# Fitting a helical minibinder to an S100-A12-like protein

How do you cover a greasy patch of protein when charged side chains lie all around it? Nonpolar groups gain from leaving water, while charges pay for it unless they find a partner. That is the problem posed by our target, protein S100-A12-like from Longirostres. All the structures and changes in binding here are predictions, and none comes from an experiment.

Here is the target: MEVSPTSVKRKTQLEKELECIVNIYHQYAFRHPMDDYLQKNEFKKLLKEQASDFLKHTKPPPMTMEEYLESLFRKADVNRDGRIKFTEFLITLASVAIDVHNTSHKPGHGHGHSHDA

And here is the starting minibinder, 94 residues long: SDELAERSRRFLLRSFDDLEEMAEPIARRYPRLRPEANDLARKVRKSRSAARNSSNSAISRRYAAFLVTILEFVIQIVRLRRKAEEIEAEEAAQ

A model of the two together, with the target as the first chain:
């Protein structure tokens, strides 16, 4: 029995996940295919629909969710033109994730083994 | 296929332009961060040139690798901004 050569080319898991993020981004930035911008309402909708648990666990307790989303968009919209680019979207998510990592000193939520999410 | 590669290239070029625009002001505002911010801007420009000069088939094959590079630059921007915040806090506390 001859064994066929196996495929030697593979995308890494990080590459696959980044392609998925870009695909999700474009589902919400559809109105501007040439520029690929997210308007404020599209940014908020994307996060509420695709990152709701992330929002819930990163929002500071005194803020409402709407205030939090507004603050995130304001950080991302450096030019103050009411829309953001993909890089601004990524920077905003990365910044929040790093903040949560750096401030997670709670034993059961920041480093819990049982969740392996 | 050529249209998808052209859109992909434009998306990559815009992303690298944005990252450069984010790094350069940090170098101007914060002398202590200038070497790191200038080095990042230089790397961003090099990657932008690579995307600009790639064939359409190379863009299609390497698109995901370019996205990884963008993520790496994004993380460095975030780190630079945090260092800038630390400098501001130190100077305010004097």
């Amino acid at each position: 029995m001859e064994v066929s050569p196996t495929s030697v080319k593979r995308k890494t898991q990080l590459e696959k996940e980044l392609e998925c993020i870009v695909n999700i981004y474009h589902q919400y930035a559809f109105r501007h295919p040439m520029d690929d911008y997210l308007q404020k309402n599209e940014f908020k909708k994307l996060l509420k629909e695709q990152a709701s648990d992330f929002l819930k666990h990163t929002k500071p307790p005194p803020m409402t969710m709407e205030e939090y989303l507004e603050s995130l968009f304001r950080k991302a919209d450096v030019n103050r033109d009411g829309r953001i680019k993909f890089t601004e979207f990524l920077i905003t998510l990365a910044s929040v994730a790093i903040d949560v990592h750096n401030t997670s000193h709670k034993p059961g939520h920041g480093h819990g083994h049982s969740h392996d999410a | 296929s050529d249209e998808l590669a052209e859109r992909s290239r434009r998306f990559l070029l815009r992303s690298f332009d944005d990252l450069e625009e984010m790094a350069e002001p940090i170098a101007r505002r914060y002398p202590r961060l200038r070497p790191e911010a200038n080095d990042l801007a230089r790397k961003v420009r090099k990657s932008r040139s690579a995307a600009r000069n790639s064939s359409n088939s190379a863009i299609s094959r390497r698109y995901a690798a370019f996205l990884v590079t963008i993520l790496e630059f994004v993380i460095q921007i975030v780190r630079l901004r945090r260092k800038a915040e630390e400098i501001e806090a130190e100077e305010a506390a004097q």

The target offers nonpolar L14, L18, V22, F86, L90 and I91, interspersed with acids such as E15, E19, D36, E88 and D99. The binder meets them with its first and third helices. Every candidate makes its substitutions in the binder, starting from the best design so far, and is compared with that design.

## The third helix and the site around target V22

The first candidate changes A to G at position 64 and L to E at position 67, both in the third helix. A64 rests against the target's E15 and E19, and L67 against its L18, E19 and V22. The pair is predicted to be harmful, and no reliable bound arrangement emerges. I suspect the glutamate, which brings a negative charge to nonpolar residues and another acid.

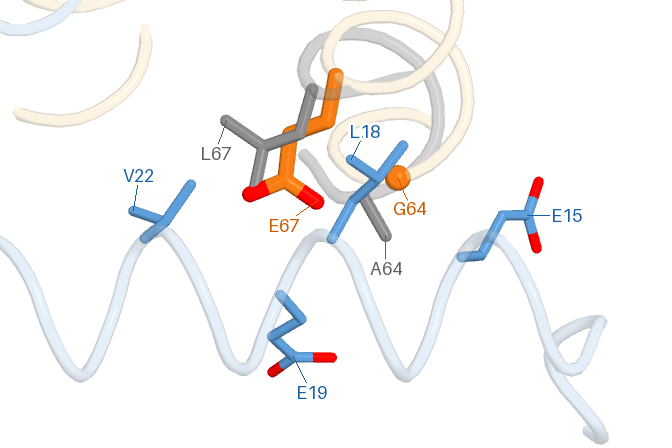
L to E at position 67 and A to G at position 64, with old side chains gray, new ones orange, and target E15, L18, E19 and V22 blue. Only one of the repeated predictions is pictured each time, with dashes for its possible hydrogen bonds; some don't hold up in repeat predictions, and the text doesn't count them.

Next come Y to H at position 63 and R to N at position 82. Y63 only grazes target V22, whereas R82 forms a salt bridge with target D99 and a hydrogen bond to the backbone of S95. This candidate ranks lower, and its placement is uncertain. Asparagine is short and neutral, so it probably cannot replace those links.

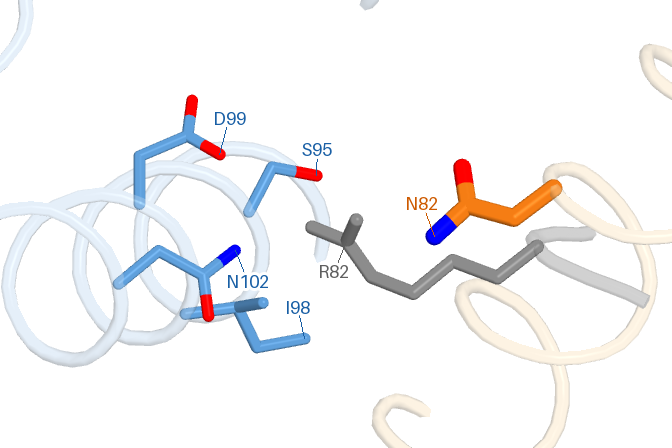
R to N at position 82, beside target S95, I98, D99 and N102.

Over on the first helix, we have R to I at position 10 and F to I at position 11. R10 has no lasting partner, but F11 nestles among the target's V22, H26, D36 and F86. The result ranks lower, without a dependable complex to inspect. A branched aliphatic group may be a poor stand-in for a broad, flat ring.

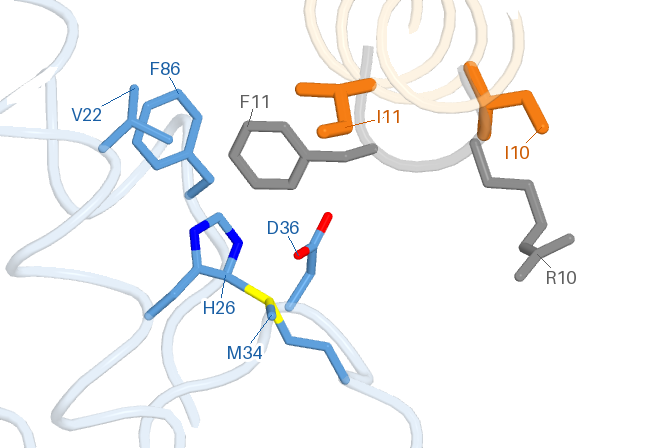
F to I at position 11 and R to I at position 10, with target V22, H26, M34, D36 and F86.

What about F to W at position 11, with L to E at position 19? These replace the same ring and a leucine that leans on target T87. Together they are predicted to be harmful, leaving the binding geometry unresolved. Tryptophan could be too large, or glutamate could be costly to bury.

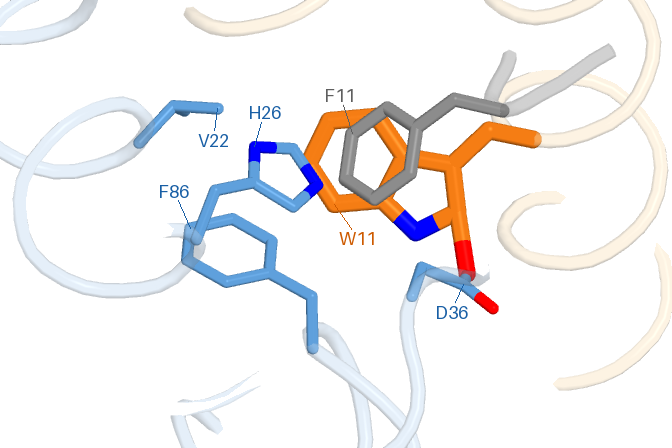
F to W at position 11, among target V22, H26, D36 and F86.

Now take V to G at position 68 and R to H at position 82. The valine touches target L14, E15 and L18, and the arginine reaches target S95 and D99. This candidate ranks lower and finds no convincing fit. Glycine removes the nonpolar side chain, while histidine is shorter than arginine and mostly uncharged, so either could be responsible.

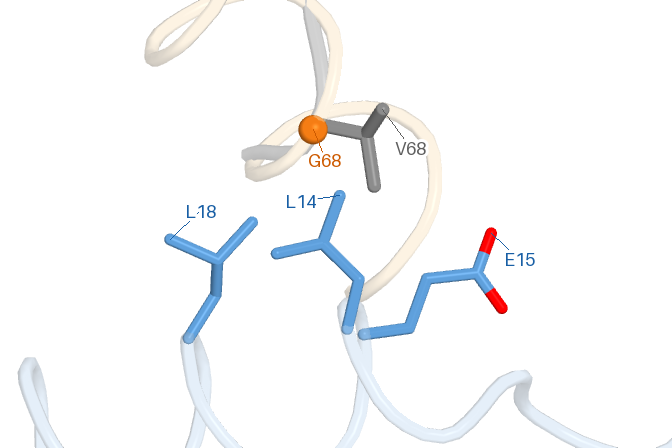
V to G at position 68, facing target L14, E15 and L18.

The following candidate combines F to Y at position 11 with L to W at position 67. The original residues both contact target V22, from different helices. The combination is predicted to be harmful. We have no trustworthy new contacts, but both side chains grow, which makes crowding a reasonable guess.

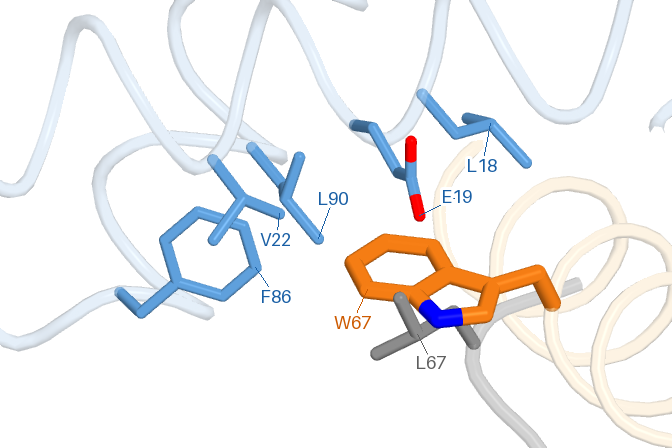
L to W at position 67, with target L18, E19, V22, F86 and L90.

Consider R to E at position 10 and L to I at position 67. Of the old residues, only the leucine steadily engages the target, at L18, E19 and V22. The design ranks lower, with its position on the target in doubt. Isoleucine branches closer to the backbone and may fit less well, although the charge reversal could also matter near so many target acids.

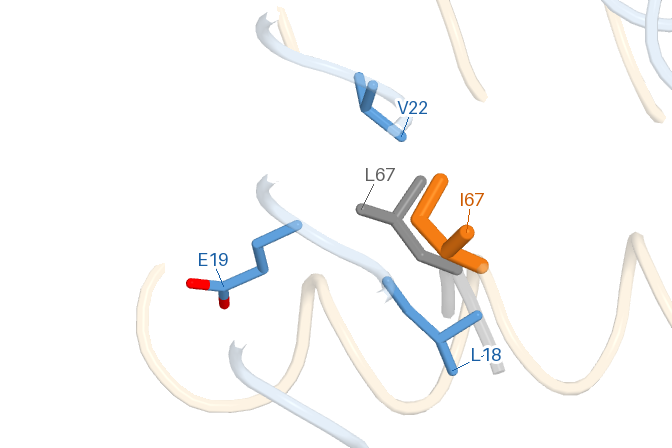
L to I at position 67, against target L18, E19 and V22.

## Along the target helix bearing T87 and I91

Here we change R to N at position 10 and S to Y at position 15. R10 has no regular contact, and S15 just brushes target F86 and T87. The pair is predicted to be harmless: it ranks about the same and is not kept. N10 stays unengaged, while Y15 lies against target D36, F86 and T87 and hydrogen bonds to D36. However, binder F11 loses F86, and binder R14 loses its salt bridge to D36. The gains and losses may simply cancel.

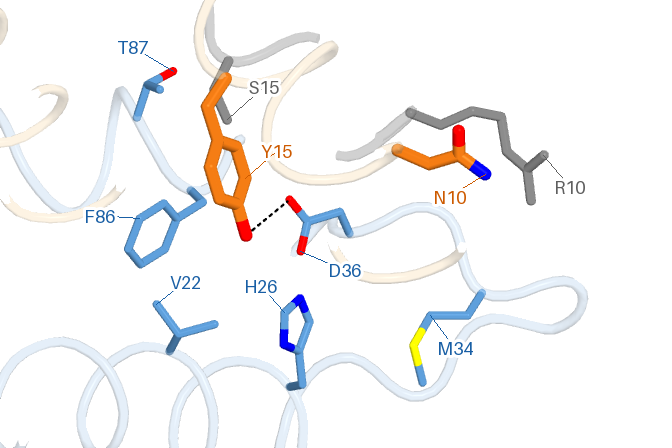
S to Y at position 15 and R to N at position 10, with target V22, H26, M34, D36, F86 and T87.

Our next substitutions are V to T at position 74 and R to Q at position 82. V74 sits on target L90 and I91, while R82 holds target S95 and D99. This candidate ranks lower and cannot be placed reliably. Threonine keeps valine's shape but brings a hydroxyl to a greasy surface, and glutamine gives up the charge. Both are plausible costs.

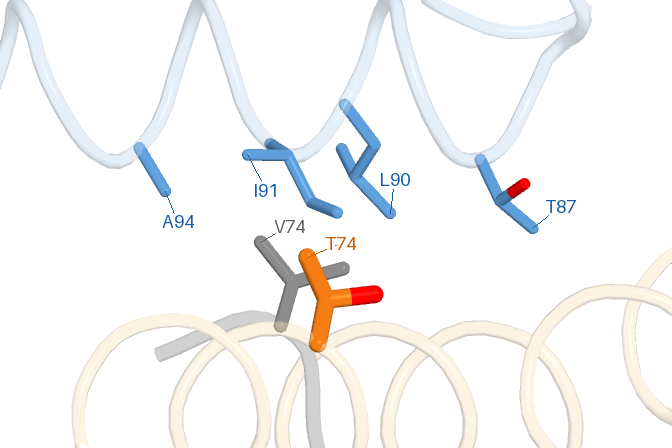
V to T at position 74, near target T87, L90, I91 and A94.

Then we have L to Y at position 71 and V to T at position 78. The leucine meets target L18, and the valine meets target I91 and S95. These substitutions are predicted to be harmful, and the complex is poorly defined. Each adds a hydroxyl that might lose water without gaining a hydrogen bond in return.

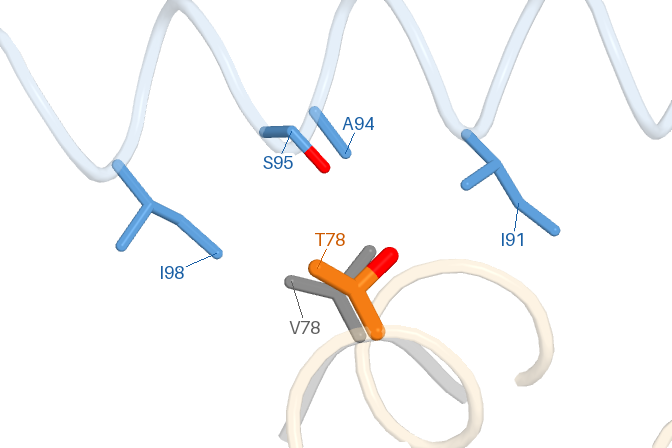
V to T at position 78, near target I91, A94, S95 and I98.

## The first helix and its third-helix neighbours

R to I at position 10 returns, now with F to D at position 11. Recall that the arginine has no steady partner and the ring touches target V22, H26, D36 and F86. The candidate ranks lower, with no credible docking. Aspartate probably leaves the ring's space empty, and it may repel target D36 as well.

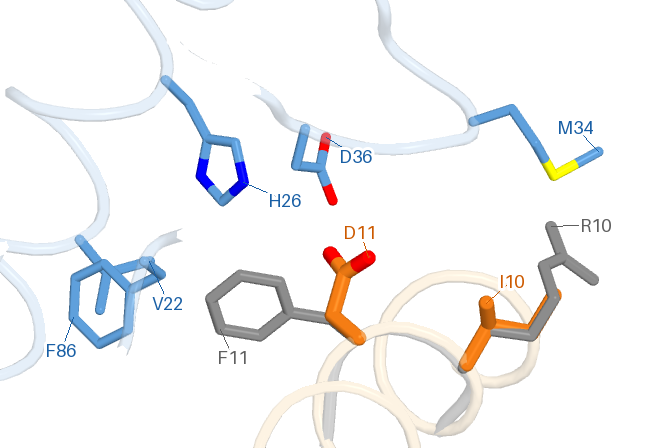
F to D at position 11 and R to I at position 10, overlaid on the earlier design's pose with target V22, H26, M34, D36 and F86.

Suppose we change L to V at position 19 and L to F at position 67. One leucine contacts target T87, and the other target L18, E19 and V22. The prediction is that this is harmful, and it offers no secure contacts. Both replacements are nonpolar, which suggests that shape or helix preference matters along with greasiness.

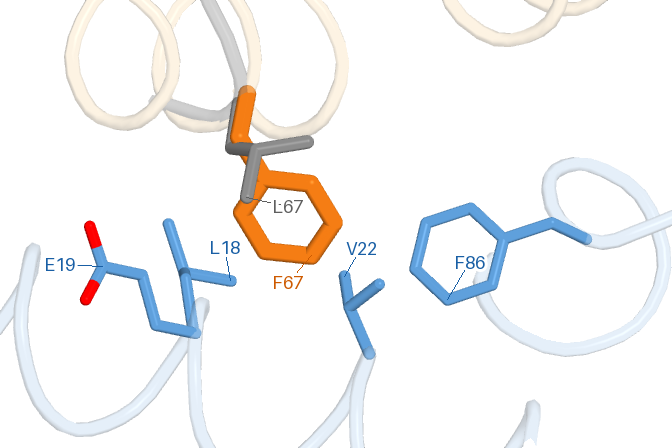
L to F at position 67, overlaid on the earlier design's pose with target L18, E19, V22 and F86.

Now come S to N at position 15 and M to K at position 22. The serine skims target F86 and T87, and the methionine lies across target E88 and I91. This candidate ranks far higher and becomes the best design so far. N15 makes fuller contact with F86 and T87, while K22 keeps methionine's partners and adds a salt bridge to E88. Lysine seems suited to this boundary, with a hydrocarbon stem and a charged tip, but we cannot divide the credit between the two substitutions.

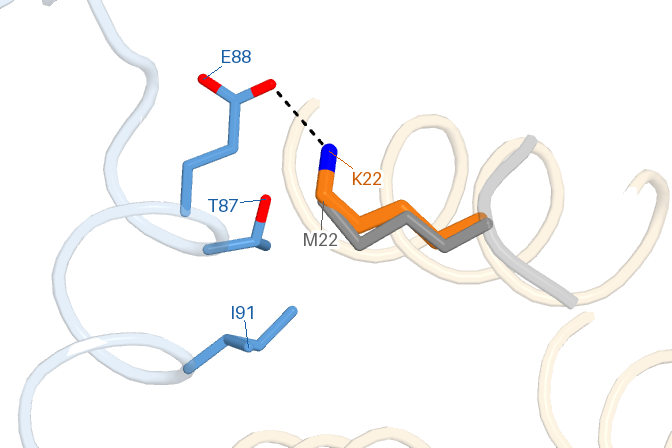
M to K at position 22, beside target T87, E88 and I91.

With N15 and K22 in place, the next candidate has F to V at position 11 and V to S at position 74. F11 occupies its site by target V22 and F86, and V74 covers target L90 and I91. The design ranks far lower, and no clear binding mode survives. Shrinking both side chains probably strips nonpolar contact from two helices at once.

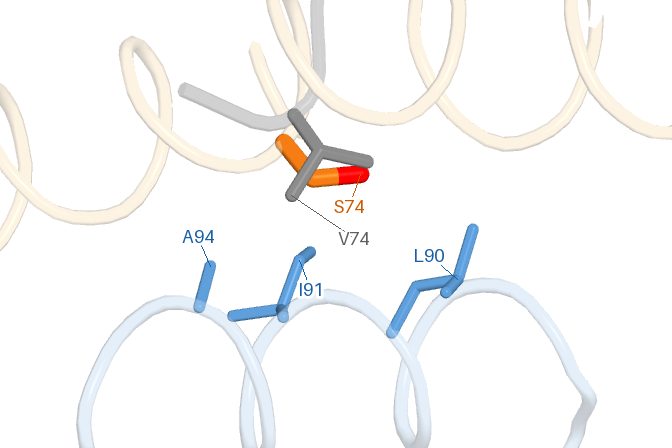
V to S at position 74, facing target L90, I91 and A94.

## The edge at target I98

We turn to A to V at position 51, in the second helix, and R to F at position 79, in the third. Neither original residue touches the target consistently. The pair is predicted to be helpful, and both are carried forward. F79 now rests on target I98, plausibly extending the nonpolar interface. V51 makes no steady contact, though it could contribute through the binder's own fold.

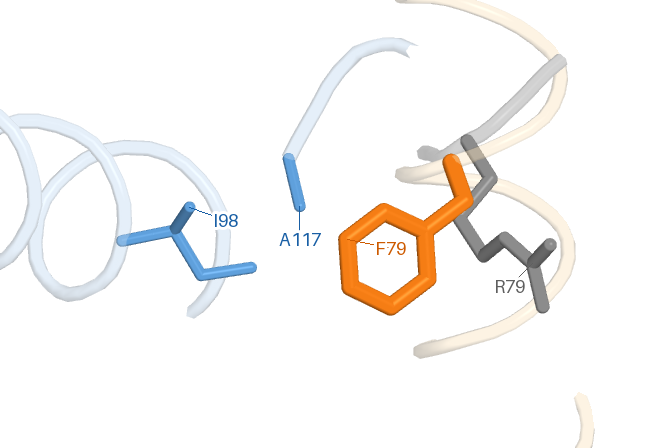
R to F at position 79, with target I98 and A117.

From there, take K to Q at position 43 and F to E at position 79. The lysine, in the second helix, has no stable target partner, and the phenylalanine has target I98. This candidate ranks lower. Neither new residue engages the target, and binder R82 loses its hydrogen bonds to target S95. That fits a role for the ring in seating this end of the helix, although position 43 changes too.

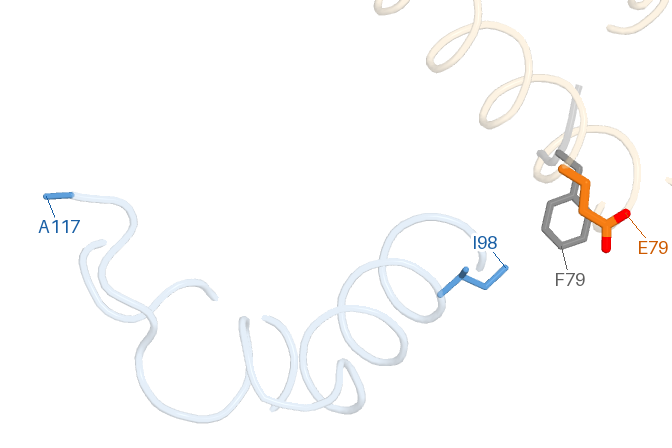
F to E at position 79, with target I98 and A117.

## The rims around target E15 and E88

Next are L to S at position 19 and A to G at position 65. L19 presses against target T87, while A65 hardly reaches target E15. The pair is predicted to be very harmful. S19 and G65 make only glancing contacts with those partners. Binder N15 picks up target F86, a contact that comes and goes between models, but V68 loses target L14, F79 loses target I98, and R82 loses its bond to the target's S95 backbone. Such scattered losses suggest that a smaller side chain, a more flexible helix, or both alter how the binder sits.

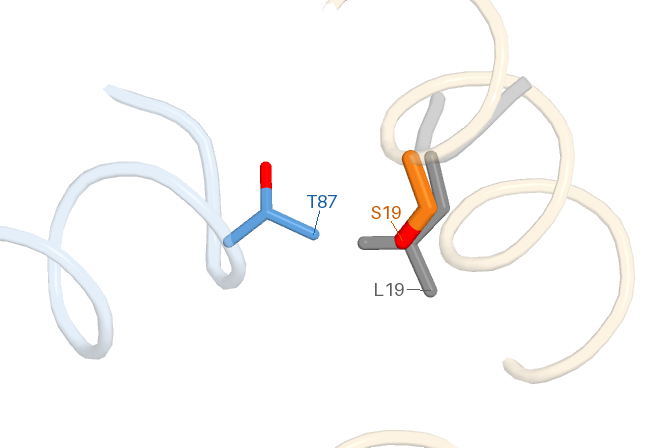
L to S at position 19, beside target T87.

Now consider K to S at position 22 and A to G at position 64. K22 touches target I91 and forms its salt bridge with E88, and A64 at this stage contacts target K11, E15 and E19. The candidate ranks higher, and both substitutions stay. S22 only grazes E88, but binder R81 takes up a salt bridge with that acid, and the G64 backbone hydrogen bonds to E19. Binder N15 regains target F86, while binder D18 loses its hold on target T87.

Perhaps removing a methyl group lets the backbone approach E19, while R81 makes the lysine dispensable. Notice that this same glycine appears in our first candidate, which ranks lower. That strengthens the suspicion against glutamate at position 67, and shows why a pair's result cannot be assigned to each member.

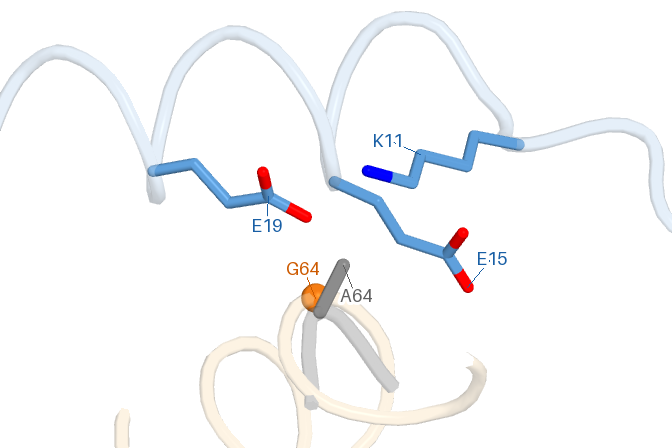
A to G at position 64, with target K11, E15 and E19.

## The interface as a whole

That candidate is the best overall, and it ranks far higher than the start in predicted binding. It carries N15, S22, V51, G64 and F79.

Its sequence is: SDELAERSRRFLLRNFDDLEESAEPIARRYPRLRPEANDLARKVRKSRSAVRNSSNSAISRRYGAFLVTILEFVIQIVFLRRKAEEIEAEEAAQ

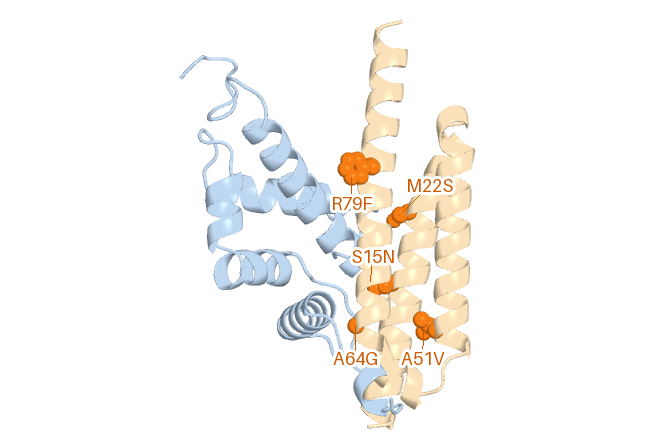
The final complex, with the target pale blue, the binder pale orange and side chains that differ from the start as orange spheres.

So what does this target want? The predictions favor a closely fitted nonpolar centre: phenylalanine at binder position 11 by target V22 and F86, leucine at 19 on target T87, and a third-helix stripe of L67, V68, L71, V74, I77 and V78 over the surface around target L18 and I91. Phenylalanine at 79 extends that stripe to target I98.

Around the centre, they favor complementary charges, with binder R14, R81 and R82 meeting target D36, E88 and D99 respectively, and binder D18 and E21 meeting target K85. They also favor asparagine at 15, and serine at 22 together with glycine at 64, though none is tested alone.

As for what to avoid, designs rank lower when they put acids or hydroxyls into the central nonpolar positions, shrink those side chains, or replace R82 with something shorter. Even nonpolar replacements at 11 and 67 appear only in lower-ranking candidates. Within the limits of paired substitutions, the predictions favor preserving the shape of the centre and looking for gains at its edges.